The binder covers a patch of an endolysin where several helices meet short strands and loops. The patch offers a mixture of nonpolar side chains, charged groups and exposed backbone.

Target sequence: MLYSLQTKWLLLHLLLVSISVLVHGKRNVKASKEAIRLIKHHEGVRNKPYKCPAGLFTVGVGHLIGDGKTLPPEWNRTFTNEEIDGILKHDLNRFELGIHKMLPNVPLRQHEFDALVSFCFNLGLGCFQRSTIRQALLRGDKEAAMESLVKYCKAGGKILKGLQNRRLDERRLFLGV

The starting binder is a 63-residue minibinder: MIQSIAFEAGGVRWRVIVDEGKVYLQVIDDDDDPGSLSFVEVDPENVRAEAERRAAYVRRRRR

This is the structural model for those sequences.
């Protein structure tokens, strides 16, 4: 009887852990429409190829066409919004995977993950890897993480207004407000 | 308003950010890069030249 009760309790515990892992894994694998909307809002969308400030061929939401030095004929056209979304979603794959790698065993709600995807898309995985944001998240302190995130808005000691606005939007998304 | 684009110049990967008409460069994916916000303002007319010039320094640090 006692052995049977311990076995049932263990099986229930294992089931609950397995369900939690599955739910968190599915919810945190891909950026949602909220991340995409926020990224598009701050970076803009161009449906035709253009040259970025470095003189490189670009389209959509900051998507470099190849190495950007030449414009292949198959890219020299107007893209639909659906095609632009597809390009962005594909570009987000490595950020989605990188965040999971850098935050092992850190539970994130979808909107929390979405905010981090936007941050990493903007400033890079290397920046996030070294950030006090990541350090706070690893210790379970989401409040400290968001206090840190909004500070990633400076260059040479000066606040870049566009970055500051983006960080505030990312914090708002992360906090669910 | 903020364009964030990754590119390669001088054997180094860079990120360019445009904020309120000003252009900034950052080294991407460099484990030796000390800061998360090591953006340097550059002349918009010389972005690639500035990246190429700075790349030589980055490559020397890797040796």

All structures and outcomes here come from computation, and none from experiment.

## Round 1: Arg15Glu/Glu20Pro

Arg15Glu/Glu20Pro brings a large predicted loss, and the starting design stays. Arg15, on the binder's second strand, hydrogen-bonds to the backbone of the target's Asn122 and Leu123, while Glu20, in a loop, rests against the target's Lys161. Glutamate cannot donate hydrogen bonds as arginine does, and proline restricts the backbone. Either could be responsible, but the variant cannot be placed reliably on the target.

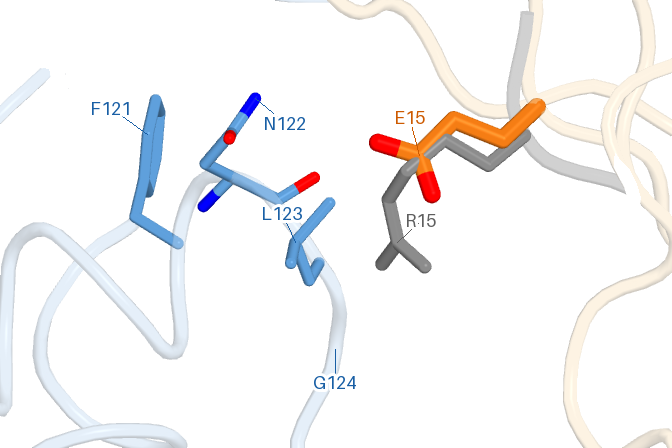
Arg15Glu near the target's Asn122 and Leu123, with the old side chain gray, the new one orange and target residues blue. In every panel, a dashed line is a polar contact in that particular model; some don't hold up in repeat predictions, and the text doesn't count them.

## Round 2: Phe39Leu

Phe39Leu is predicted to bind more tightly and becomes the best design so far. This binder loop position shifts its contact from the target's Leu123 to Ala155. The binder's Gln26 gains a hydrogen bond to the Leu123 backbone and its Ile2 reaches the target's Arg166, although Arg15 loses its bond to Asn122. The smaller, more flexible leucine may let the surfaces settle together better.

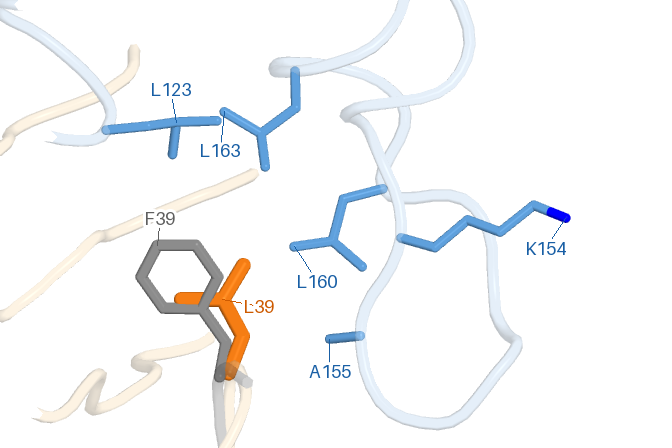
Phe39Leu with the target's Leu123 and Ala155.

## Round 3: Ser4Thr

Ser4Thr leaves the ranking essentially unchanged and is not kept. On the binder's first strand, both residues hydrogen-bond with the target's Glu43 and Asn122. Threonine retains the hydroxyl and adds a side-chain bond to Glu43, with no evident benefit.

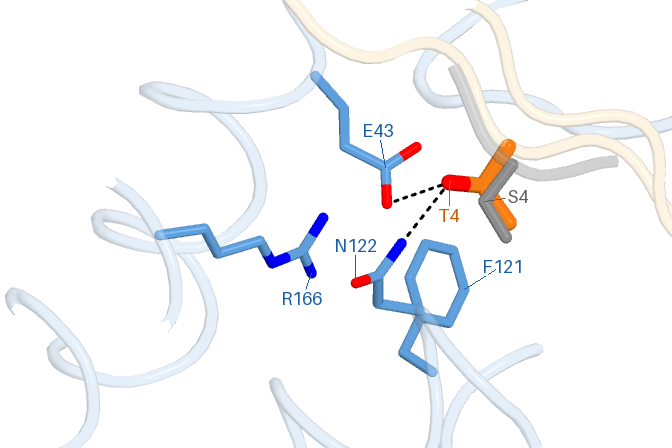
Ser4Thr with the target's Glu43 and Asn122.

## Round 4: Phe7Val/Arg48Lys

Phe7Val/Arg48Lys ranks worse and is dropped. Phe7, on the binder's first strand, spans the target's Ala54 and Leu56, whereas valine reaches only Leu56. In the binder's helix, Arg48 also leans on Leu56, but lysine makes no lasting contact. Thinner coverage of this nonpolar patch is a plausible cause, though the two changes cannot be separated.

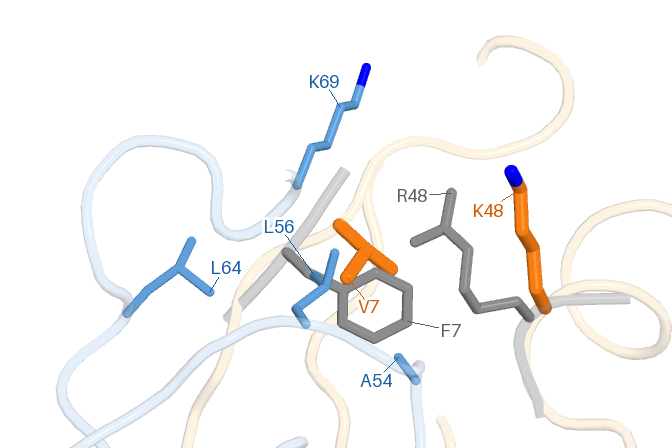
Phe7Val/Arg48Lys with the target's Ala54, Leu56 and Lys69.

## Round 5: Leu39Tyr/Arg48Val

With Leu39Tyr/Arg48Val, predicted binding is far weaker, so neither change is kept. Tyrosine touches the target's Leu123 as well as Ala155, and valine retains the contact with Leu56. Elsewhere, the binder's Asp19 loses its backbone partner Leu163 and picks up Lys161, while Ile2 leaves the target's Arg166. A bulky ring may shift the binder, consistent with round 2, but valine could also contribute. A new salt bridge from the binder's Asp32 to the target's Arg130 does not rescue the design.

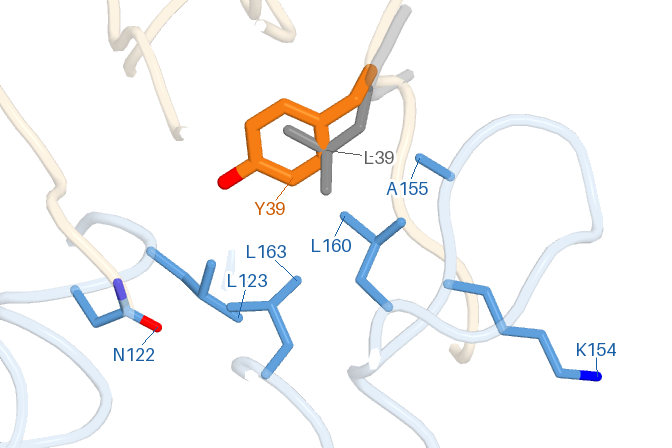
Leu39Tyr with the target's Leu123, Ala155 and Leu163.

## Round 6: Ile2Thr

Ile2Thr gives a predicted gain and joins the best design so far. This first-strand position keeps its backbone pairing with the target's His42 and its packing against Gly162 and Leu163. Where isoleucine merely touched the target's Arg166, threonine hydrogen-bonds to it through both backbone and side chain. Nearby, the binder's Gln3 and Ser4 gain bonds to the target's Tyr50 and Glu43, respectively. Threonine probably suits this partly polar spot because it keeps a strand-friendly branched shape while supplying a hydroxyl.

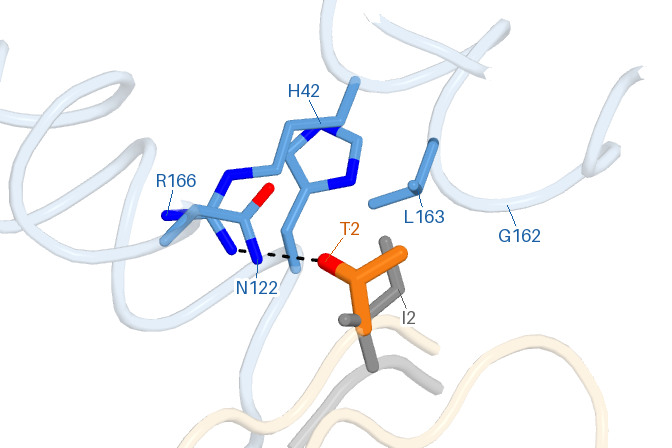
Ile2Thr with the target's His42, Leu163 and Arg166.

## Round 7: Asp32Val

Asp32Val makes no appreciable difference to the prediction and is set aside. Neither residue at this binder loop position holds a steady contact with the target, which likely explains why removing the charge matters so little.

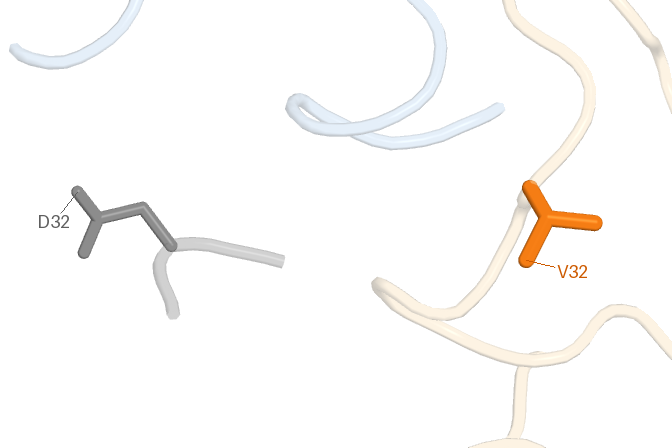
Asp32Val, with the old binder overlaid on the new pose and no target residue close enough to draw.

## Round 8: Phe7Tyr

Phe7Tyr is predicted to bind more weakly and is discarded. Like valine in round 4, tyrosine keeps the target's Leu56 but loses Ala54. The binder's Val47 also leaves the target's Pro53, and Thr2 loses its side-chain bond to Arg166. Since only a hydroxyl is added, this patch appears to prefer a wholly nonpolar ring.

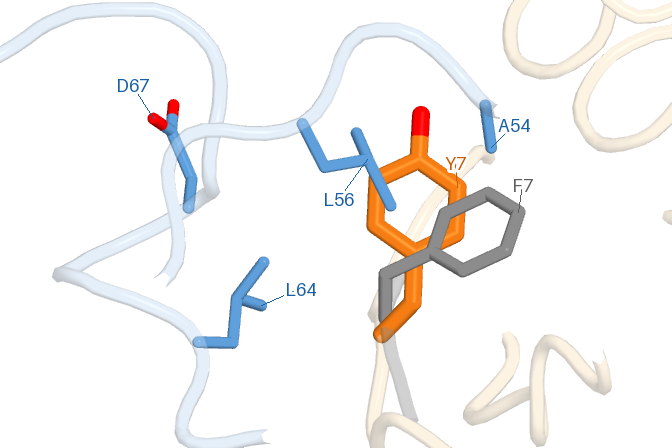
Phe7Tyr with the target's Ala54 and Leu56.

## Round 9: Asp33Trp

Asp33Trp ranks about level with the best design so far, which stands. Neither aspartate nor tryptophan engages the target from this binder loop. A large hydrophobic side chain seems to add nothing without a surface to rest on.

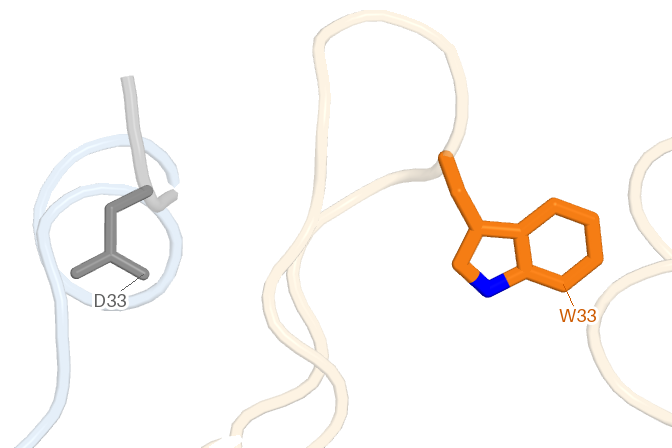
Asp33Trp, with the old binder overlaid on the new pose and no target residue within drawing range.

## Round 10: Asp33Gly

Asp33Gly is neutral in the prediction and is not adopted. Glycine, like the aspartate it replaces, has no stable target contact. With both the largest and smallest residues tolerated, this position looks indifferent to size.

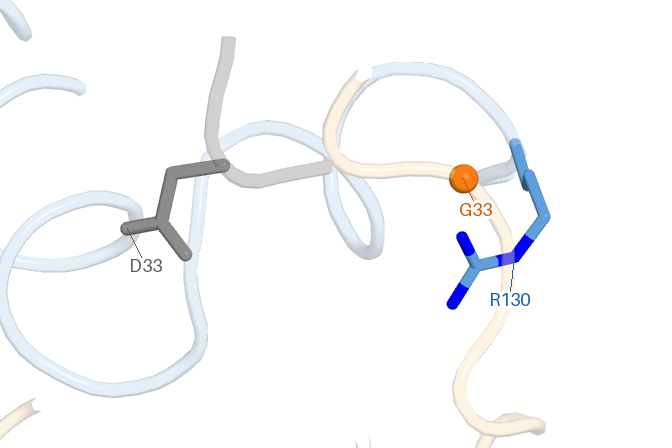
Asp33Gly near the target's Arg130, with the old binder overlaid on the new pose.

## Round 11: Tyr24His

For Tyr24His the ranking holds steady, and tyrosine stays. On the binder's third strand, tyrosine covers the target's Ala155 and Leu160, while the smaller histidine touches only Leu160. New contacts, including a backbone hydrogen bond between the binder's Leu37 and the target's Lys154, may offset the lost packing.

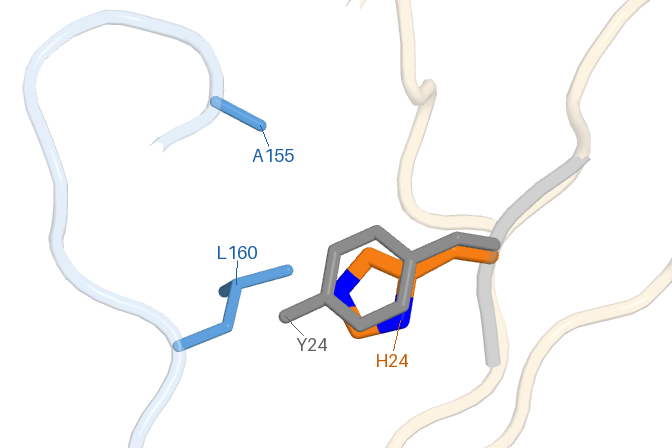
Tyr24His with the target's Ala155 and Leu160.

## Round 12: Asp32Ala

Asp32Ala yields neither a predicted gain nor a loss and is left behind. Aspartate has no steady partner, and alanine only grazes the target's Arg130. As in round 7, this binder side chain appears dispensable.

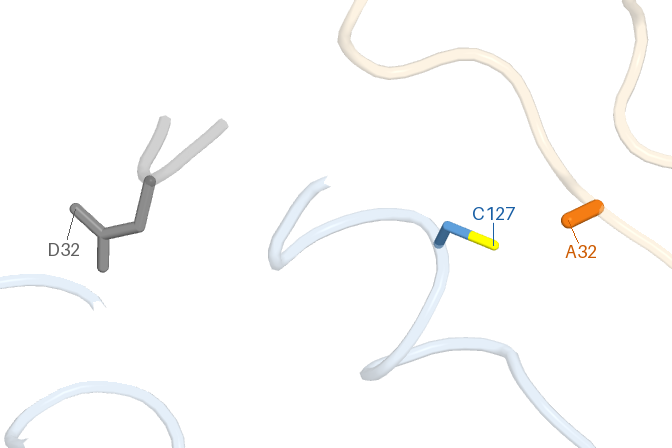
Asp32Ala near the target's Cys127, with the old binder overlaid on the new pose.

## Round 13: Ser4Thr/Ser38Gly

Ser4Thr/Ser38Gly ranks better, and both changes are carried forward. Threonine keeps hydrogen bonds to the target's Glu43 and Asn122 but gives up serine's bond to the Phe121 backbone. Binder loop position 38 has no steady target contact before or after, yet the backbone of the binder's Asp30 now bonds to the target's Arg130. Glycine may let the loop adjust. However, Ser4Thr was neutral only in a design lacking Thr2, and Ser38Gly is untested alone, so neither can take the credit.

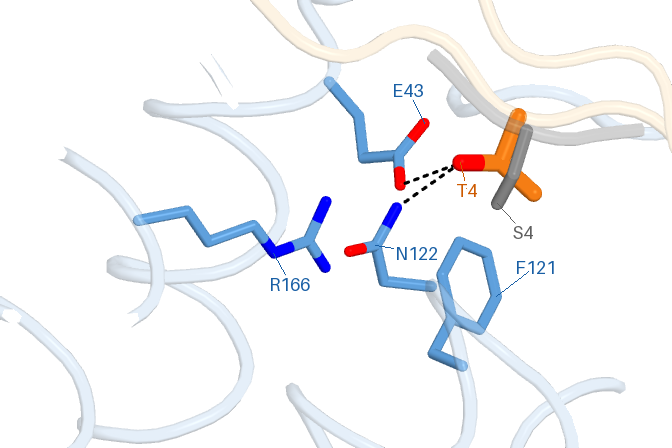
Ser4Thr with the target's Glu43, Phe121 and Asn122.

## Round 14: Glu41Pro

Glu41Pro produces no clear shift in predicted binding and is not retained. This binder loop position stays clear of the target with either residue. The binder's Asp31 gains a salt bridge to the target's Arg130 while Val23 loses contact with Pro53, and these may cancel.

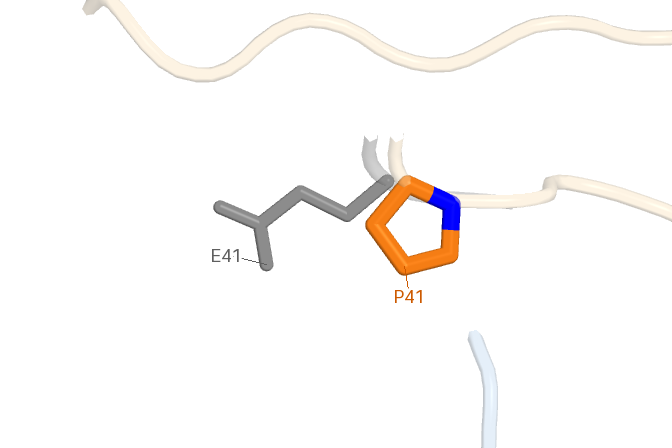
Glu41Pro, with no target residue near enough to draw.

## Round 15: Gln3Arg/Asp32Val

Gln3Arg/Asp32Val results in a predicted loss and is dropped. Gln3, on the binder's first strand, hydrogen-bonds to the target's Tyr50. Arginine loses that bond, lies against the target's Glu43 and brings its positive charge near Arg46. Valine only brushes the target's Cys127 and Arg130. Because Asp32Val was neutral in an earlier design, the lost bond and charge repulsion at position 3 are the likelier causes.

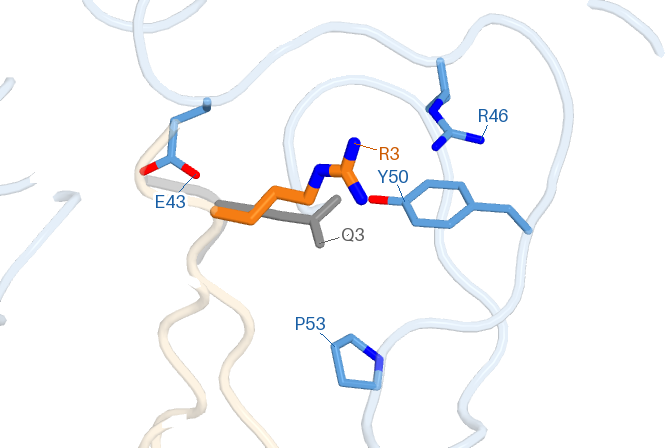
Gln3Arg with the target's Glu43, Arg46 and Tyr50.

## Round 16: Asp19His

Asp19His ranks far worse, and aspartate remains. From the binder's second strand, Asp19 hydrogen-bonds to the backbone of the target's Gly162 and Leu163. Histidine keeps the Gly162 bond and the packing on Leu160 but loses the Leu163 bond. These target residues lie at the start of a helix, where free backbone NH groups welcome a compact negative charge. A bulkier, mostly neutral ring probably cannot fill that role.

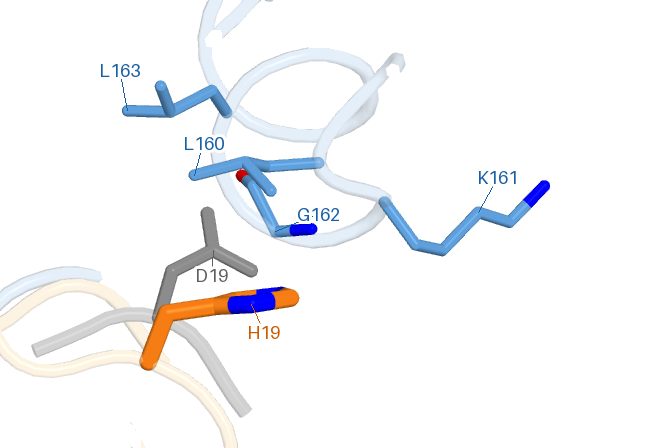
Asp19His with the target's Leu160, Gly162 and Leu163.

## What the target wants

The best design overall comes from round 13 and carries Ile2Thr/Ser4Thr/Ser38Gly/Phe39Leu. It ranks far better than the start, and its interface is predicted with confidence.

Final sequence: MTQTIAFEAGGVRWRVIVDEGKVYLQVIDDDDDPGSLGLVEVDPENVRAEAERRAAYVRRRRR

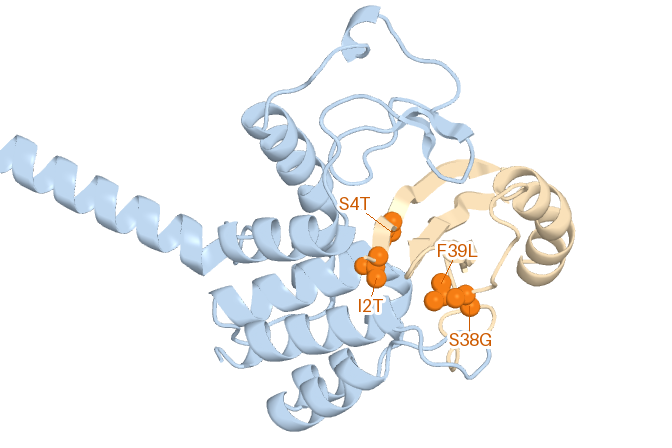
The final complex, with the target pale blue, the binder pale orange and side chains that differ from the start as orange spheres.

The predictions favor hydrogen-bonding side chains early in the binder's first strand: threonine at 2 for the target's Arg166, glutamine at 3 for Tyr50, and serine or threonine at 4 for Glu43 and Asn122. They also favor aspartate at binder position 19 against the target's Gly162 and Leu163 backbone and, less certainly, arginine at 15 beside Leu123.

For packing, they prefer phenylalanine at binder position 7 over the target's Ala54 and Leu56, and leucine at 39 against Ala155. Tyrosine or histidine serves at 24. Binder positions 32, 33 and 41 tolerate the replacements tried, and glycine at 38 may help.

The predictions argue most directly against histidine at binder position 19 and tyrosine at 7. Paired changes also cast doubt on arginine at 3, valine at 7, glutamate at 15, proline at 20, tyrosine at 39, and lysine or valine at 48.